The target is a Sel1 repeat-containing protein from Pseudomonadota, and the chain shown may be only one domain of it. Sel1 repeats are pairs of helices that stack into a curved scaffold, often used to hold other proteins. The binder is a 94-residue helical minibinder. Structures and outcomes alike were computed, not measured: each substitution's effect was inferred from how favorably a structure prediction model rated the interface.

Target sequence: MKTSLILVLMLSTWQLCARDYGLHFDDNGQIIKPDQALLAQGLDDEKDGFRNSALKNFKQSAEYGNHLAMSLVGFYLMQDKDYVNSLAWYKLVDLSAMPNRAYIEKLIQDLELYLSPQELTKANQIKSELAETYGKHPTLLRREQWKNNLQFTGTHLNGHIPSFLQIQLNSGLVVTGQDVKRQVEDFIYNYEFNLGLGEVTLDDVEVIEADDIDSADNNNEQ

Starting binder sequence: DRILPIFKKILVDELKELVDQLQKAADDGNRREVLYIVIEILIIYRMYKRADDDDDDDDDDDDDDDDEIEKLISKVKKLVDSFSDSFSSLSRRR

Modelled complex:
Amino acid sequence: MKTSLILVLMLSTWQLCARDYGLHFDDNGQIIKPDQALLAQGLDDEKDGFRNSALKNFKQSAEYGNHLAMSLVGFYLMQDKDYVNSLAWYKLVDLSAMPNRAYIEKLIQDLELYLSPQELTKANQIKSELAETYGKHPTLLRREQWKNNLQFTGTHLNGHIPSFLQIQLNSGLVVTGQDVKRQVEDFIYNYEFNLGLGEVTLDDVEVIEADDIDSADNNNEQ
Amino acid sequence: DRILPIFKKILVDELKELVDQLQKAADDGNRREVLYIVIEILIIYRMYKRADDDDDDDDDDDDDDDDEIEKLISKVKKLVDSFSDSFSSLSRRR
Repeated sequence: MKTSLILVLMLSTWQLCARDYGLHFDDNGQIIKPDQALLAQGLDDEKDGFRNSALKNFKQSAEYGNHLAMSLVGFYLMQDKDYVNSLAWYKLVDLSAMPNRAYIEKLIQDLELYLSPQELTKANQIKSELAETYGKHPTLLRREQWKNNLQFTGTHLNGHIPSFLQIQLNSGLVVTGQDVKRQVEDFIYNYEFNLGLGEVTLDDVEVIEADDIDSADNNNEQ
Repeated sequence: DRILPIFKKILVDELKELVDQLQKAADDGNRREVLYIVIEILIIYRMYKRADDDDDDDDDDDDDDDDEIEKLISKVKKLVDSFSDSFSSLSRRR
């Protein structure tokens, strides 16, 4: 009877740590942030040919401030030859937060050479309207709201990361509450344009060539 | 249309820059940076392939860009394999 009670308490604690926190981790102990998860879902949808679903996921990722997702929306609009909206989305990208992203500046310059002054005025108006959703401040607020919805205590103390938090990953790595707090604060306040590293391994380069080739270009795998 | 071929060439230039950064990160042994740059290369490569599939222009310039892209991807594979071999060599010390 006492042994059964201890087992139930341990199982309940384990389930609380694993399920009620709503956190997913890569193999290196990095939290898979909501913008990264949405971007990955959009890329899967794009691979499967579900273009409308991919675009929706890229926009949702962009709502958290993911500028790579913003550039993918811009790319989709360019494919549709909607150059005015494409330019507006590319102008949302904060190039100061994206080192080595000079190609977006060049693309903006080239689009501005091809568009009429009236189209440029409209693109700037659309960009200003988009910034109400995808700008620096509203995206920061969404990252804070994501933290505040995490249920570490199961009470009105949402967003407090308990010191007793320990999550054992399938790799055997243990993620501590201090690590979780640091990662969450970096995501909210020190947001950097990153995809997230845990779902990509050195083997993924080979997988991508297999996934990206609809033709028989991989015939030399013998 | 004119914009799509220009965009494809811009993506080729970005891939070149990312491959150079990957080389530097691999030489430094910075595993986290290597994985991050690989992710960016994968995304830019996918955008290039989609732009290439949608391009109605069949001129010979596309063939030259395709060869350069495949050369860059081959270099990425070699860098990733070399970096992974270094990691595997350390694992064999068990």

The site on the target is a mostly helical surface. Its center is greasy and aromatic, with Leu72, Phe75, Met78, Tyr103, Leu107 and Tyr114. Charged residues surround it: Glu46, Arg101, Lys106 and Asp110. A loop carrying Phe193, Leu195 and Leu197 forms one flank, and acidic Glu206 and Glu209 lie near another. In the starting design, the binder's helix 1 lay along the aromatic center, helix 2 ran from the loop to Phe75 and Glu46, and helix 3 touched the edge near Leu202 and Glu209.

The first step tried Y45M on helix 2. It was expected to bind about as well as the starting design, which stayed the running best. The binder's Tyr45 had packed against the target's Asp212, while Met45 held no lasting contact. That contact probably contributed little.

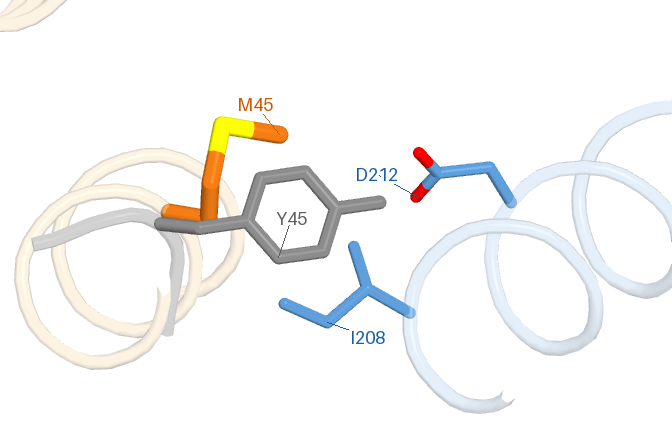
Close-up of Y45M, with the old side chain in gray, the new one in orange and the target's Ile208 and Asp212 in blue. Each close-up shows one of several predicted models, with close polar atoms joined by dashes; a bond that most other predictions lack is treated as absent in the text.

The next step was F83L, on helix 3. Predicted binding was essentially unchanged, and the running best stood. The binder's Phe83 had only grazed the target's Leu202, and the model could not place Leu83 reliably. Swapping one greasy side chain for another at so light a contact would be expected to matter little.

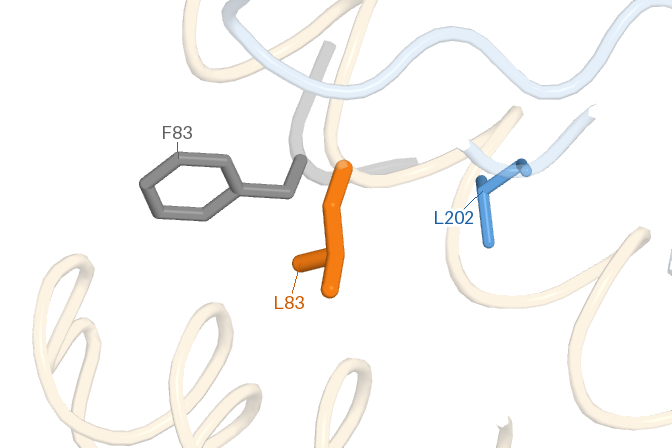
Close-up of F83L beside the target's Leu202.

Three substitutions followed together: E14K and I43W, on helices 1 and 2, and S84M, in a loop. The variant ranked worse and was dropped. In the running best, Glu14 packed on the target's Tyr103, Ile43 on Leu72, and Ser84 lightly touched Leu202. The variant had no dependable pose, so the contacts cannot say which change did the harm.

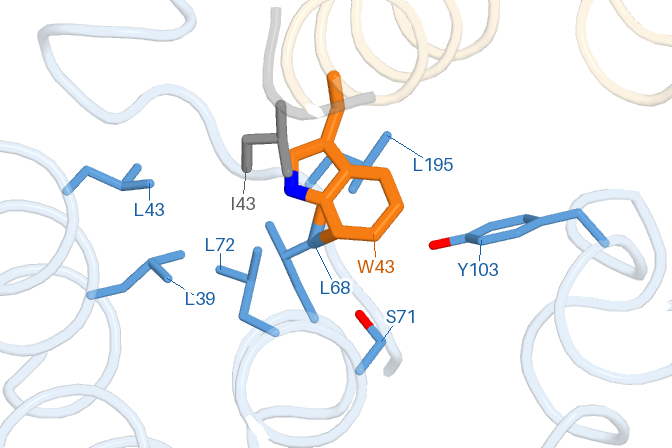
Close-up of I43W, with the target's Leu39, Leu43, Leu68, Ser71, Leu72, Tyr103 and Leu195.

Another trio came next: D13Y on helix 1, R31S on helix 2 and K77Y on helix 3. Predicted binding was weaker, and none was kept. Asp13 had formed a salt bridge with the target's Lys106, and Lys77 one with Glu209; Arg31 had no steady contact. Tyrosine cannot replace either charge, a possible cause, but the variant's pose was uncertain and the three effects cannot be separated.

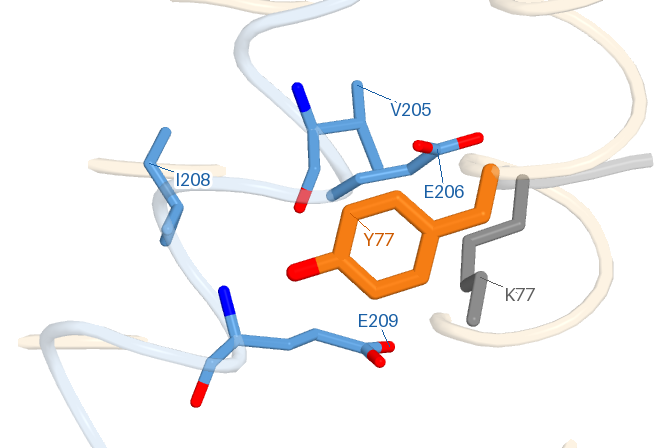
Close-up of K77Y, the variant laid onto the earlier design's pose, with the target's Val205, Glu206, Ile208 and Glu209.

I43L then tested helix 2 alone. The variant ranked level with the running best, which did not change. Ile43 had packed on the target's Leu72; Leu43's contacts could not be modelled with confidence. The two side chains are equally greasy and alike in size, which may be why the result held steady.

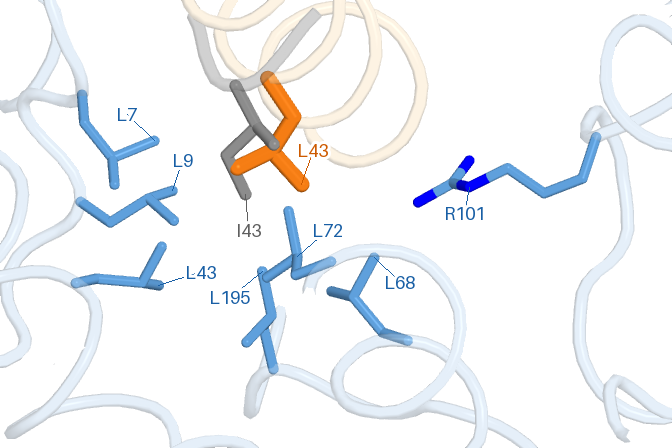
Close-up of I43L, with the target's Leu7, Leu9, Leu43, Leu68, Leu72, Arg101 and Leu195.

At the next step, K77F changed helix 3 by itself, and it was expected to be a weaker binder. The running best kept Lys77, which packed on the target's Glu209 and paired with its charge. Phenylalanine has no charge to offer this acidic edge, a plausible reason for the decline, though its own pose was not reliable.

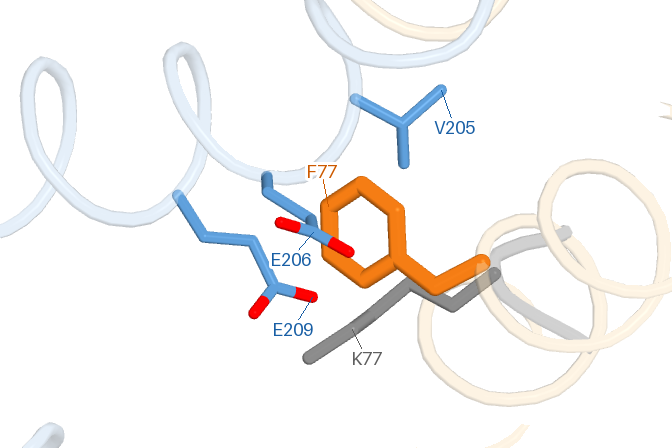
Close-up of K77F, the variant laid onto the earlier design's pose, with the target's Val205, Glu206 and Glu209.

R2K, near the start of helix 1, left predicted binding about where it was, and was not carried forward. Arg2 had only brushed the target's Tyr114, and Lys2 kept no steady contact. The pose also shifted, costing Arg46 its salt bridge with Glu46 and Lys77 its contacts with Glu209. The contacts do not explain why these losses left the ranking unmoved.

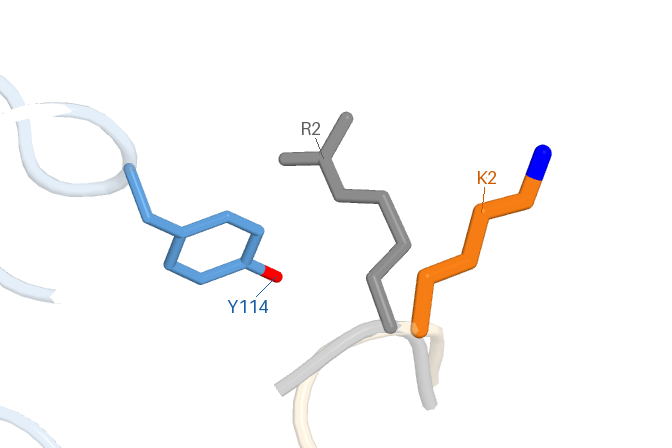
Close-up of R2K beside the target's Tyr114.

R50M, on helix 2, ranked better and became the new running best. Arg50 had paired with the target's Glu46 and packed on Phe75. Met50 gave up the charge pairing but packed on Glu46, Phe75 and Tyr76, while its backbone hydrogen-bonded to Gln79. An uncharged, flexible side chain probably suits these aromatic neighbors. The pose shifted too: Asp1 gained a hydrogen bond to Tyr114, and Lys77 lost its hold on Glu209.

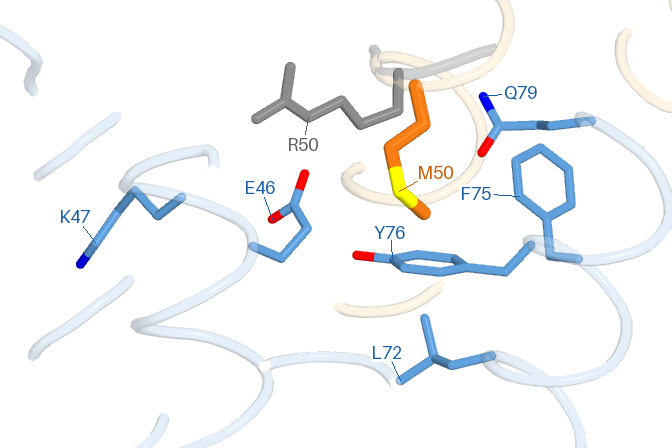
Close-up of R50M, with the target's Glu46, Lys47, Leu72, Phe75, Tyr76 and Gln79.

With Met50 in place, I3M was tried on helix 1. Predicted binding was stronger again, so the running best now carried both methionines. Ile3 had packed on the target's Met78, Tyr83, Asp110 and Tyr114. Met3 exchanged Met78 for Leu111 and kept the others. Its longer, still greasy side chain may fit this aromatic pocket better, although the whole pose moved slightly.

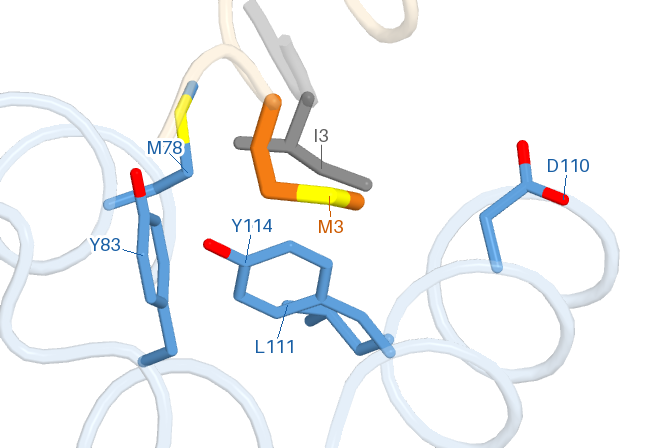
Close-up of I3M, with the target's Met78, Tyr83, Asp110, Leu111 and Tyr114.

E70Q, on helix 3, ranked about equal to the running best and was set aside. Neither Glu70 nor Gln70 held a steady contact with the target, so removing this charge would be expected to change little. A small shift in pose cost the binder's Tyr36 its packing on Asn194, with no clear penalty.

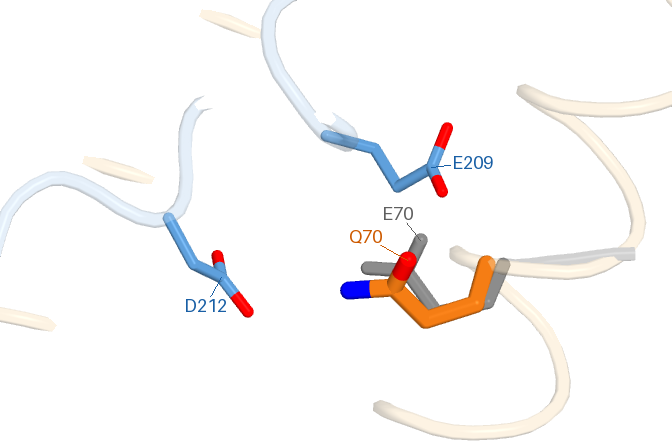
Close-up of E70Q, the old binder laid onto the new pose, with the target's Glu209 and Asp212.

I6S, on helix 1, was expected to be a weaker binder, and Ile6 stayed. Ile6 had packed on the target's Asp110; Ser6 had no lasting contact. Nearby, Met3 lost Tyr83, Asp110 and Leu111, while Leu4 gained Tyr83. Serine is small and polar, so it probably filled this part of the interface poorly.

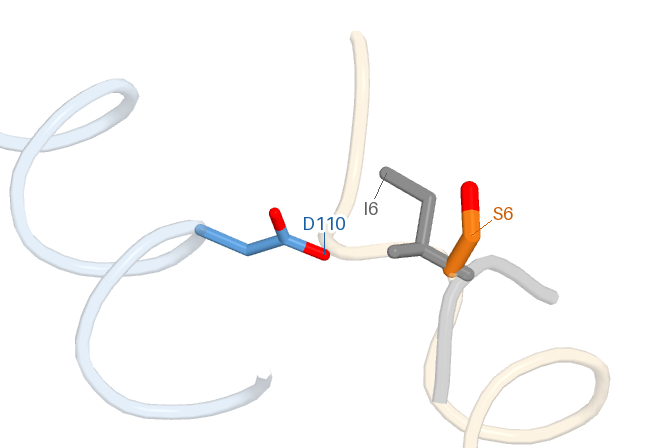
Close-up of I6S beside the target's Asp110.

L90V, on helix 4, made no clear difference to predicted binding, and the running best was retained. Position 90 did not touch the target before or after. The shifted pose lost Leu11's packing on Tyr103 and Tyr36's on Asn194. The substitution itself was mild, one greasy side chain for a slightly smaller one.

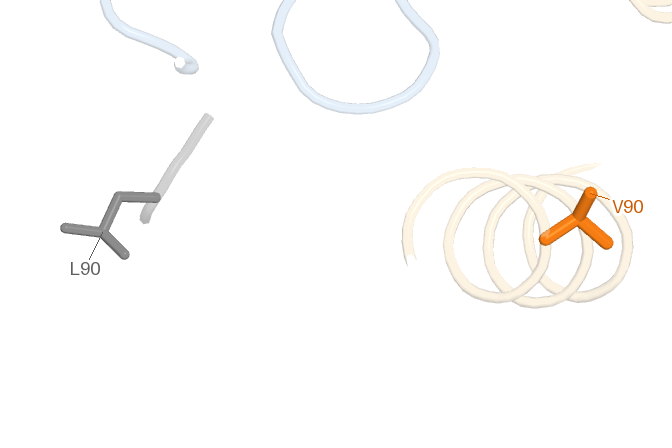
Close-up of L90V, the old binder laid onto the new pose, with no target residue near enough to be drawn.

D20S on helix 1 was then combined with Y36F and I44F on helix 2. The trio ranked worse and was rejected. Residue 20 made no contact in either version. Tyr36 had packed on the target's Asn194 and Leu195, whereas Phe36 only skimmed Glu192, Phe193 and Leu195. Phe44 still packed on Tyr103, as Ile44 had. Weaker packing at position 36 may have contributed, but the trio does not isolate it.

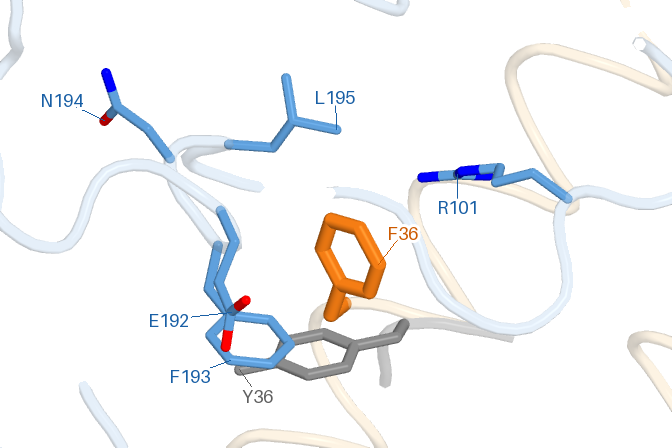
Close-up of Y36F, with the target's Arg101, Glu192, Phe193, Asn194 and Leu195.

E14I, Y36I and I44R were tested together, and predicted binding came out much the same; the running best held. Ile14 kept Tyr103 and added Phe75. Ile36 packed on Phe193 and Leu195 instead of Asn194 and Leu195. Arg44 hydrogen-bonded to Ser71 and Tyr103 and packed on Phe75, where Ile44 had packed on Tyr103. The binder sat in a different pose, so gains and losses may have offset each other.

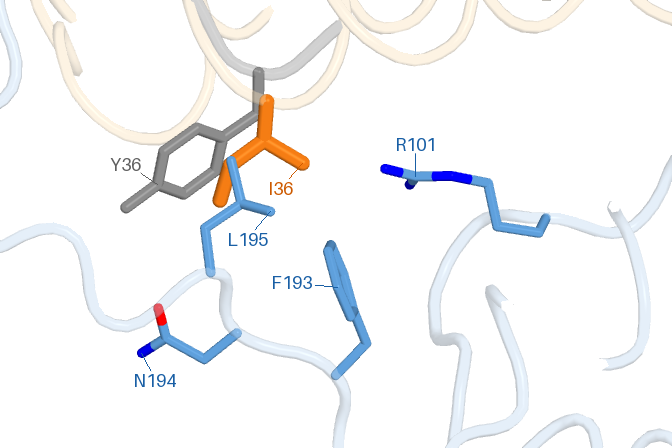
Close-up of Y36I, the old binder laid onto the new pose, with the target's Arg101, Phe193, Asn194 and Leu195.

R46Y, on helix 2, was predicted to bind less well, and Arg46 was kept. Arg46 had formed a salt bridge with the target's Glu46. Tyr46 merely grazed Leu43 and Lys47, and Leu11 lost Phe75 as the pose shifted. Tyrosine cannot supply the positive charge that Glu46 favors, a likely part of the loss.

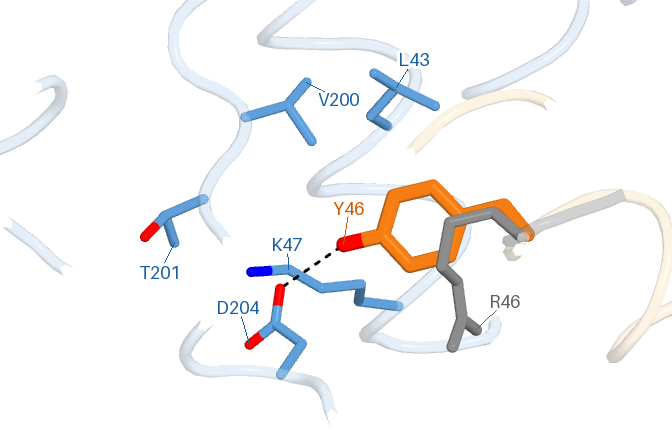
Close-up of R46Y, the old binder laid onto the new pose, with the target's Leu43, Lys47, Val200, Thr201 and Asp204.

F7L on helix 1 was joined by L42V and M47Q on helix 2. The combination ranked better, and all three entered the running best. Leu7 kept Phe75 and Leu107 but gave up Met78, Tyr90 and Leu111. Val42 packed on Val205, where Leu42 had only touched Thr201. Gln47 kept Phe75 and lost Ser71 and Leu72. Elsewhere, Glu40 gained a salt bridge with Arg101, and Arg46 a hydrogen bond to Leu43's backbone. Smaller side chains may have allowed a better fit, but no single substitution can be credited.

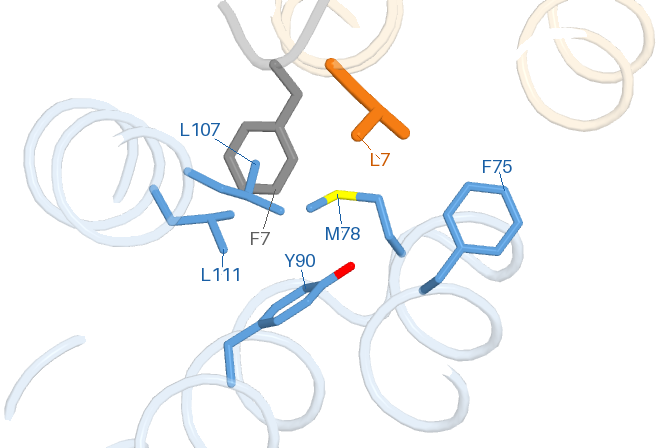
Close-up of F7L, with the target's Phe75, Met78, Tyr90, Leu107 and Leu111.

That last design was the overall best, ranking far better than the start. It carries I3M, F7L, L42V, M47Q and R50M, and its interface was modelled with confidence.

Final binder sequence: DRMLPILKKILVDELKELVDQLQKAADDGNRREVLYIVIEIVIIYRQYKMADDDDDDDDDDDDDDDDEIEKLISKVKKLVDSFSDSFSSLSRRR

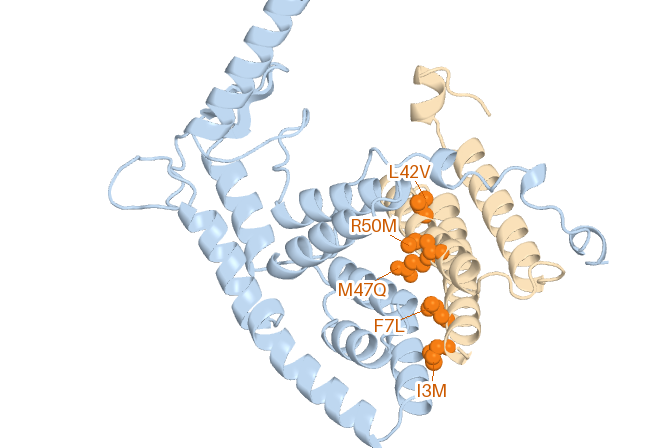
The whole final complex, target in pale blue and binder in pale orange, with the side chains that differ from the start as orange spheres.

For this target, the predictions favor a binder whose first two helices carry most of the interface. On helix 1, position 3 should be long and greasy, with methionine preferred to isoleucine among the target's Met78, Tyr83, Leu111 and Tyr114. Position 6 should stay greasy, since serine there was predicted to be harmful. Leucine at position 7 is compatible with the best design, though its own effect was never isolated.

On helix 2, methionine at position 50 is favored over arginine beside Phe75 and Tyr76. Arginine suits position 46, facing Glu46, better than tyrosine does, although a shifted pose without that salt bridge once ranked no worse. Position 43 tolerates isoleucine or leucine; tryptophan was tried only in a losing group. Valine at 42 and glutamine at 47 also belong to the best design, but share their credit with Leu7. Glu40 pairs with Arg101 in the final model and was never varied.

On helix 3, lysine at position 77 is preferred to phenylalanine near the acidic edge, yet its contact with Glu209 seems dispensable, because better designs lacked it. The main things to avoid are a small polar residue at position 6 and an uncharged aromatic at 46 or 77. Positions 14, 36 and 44 remain open, having been changed only in groups.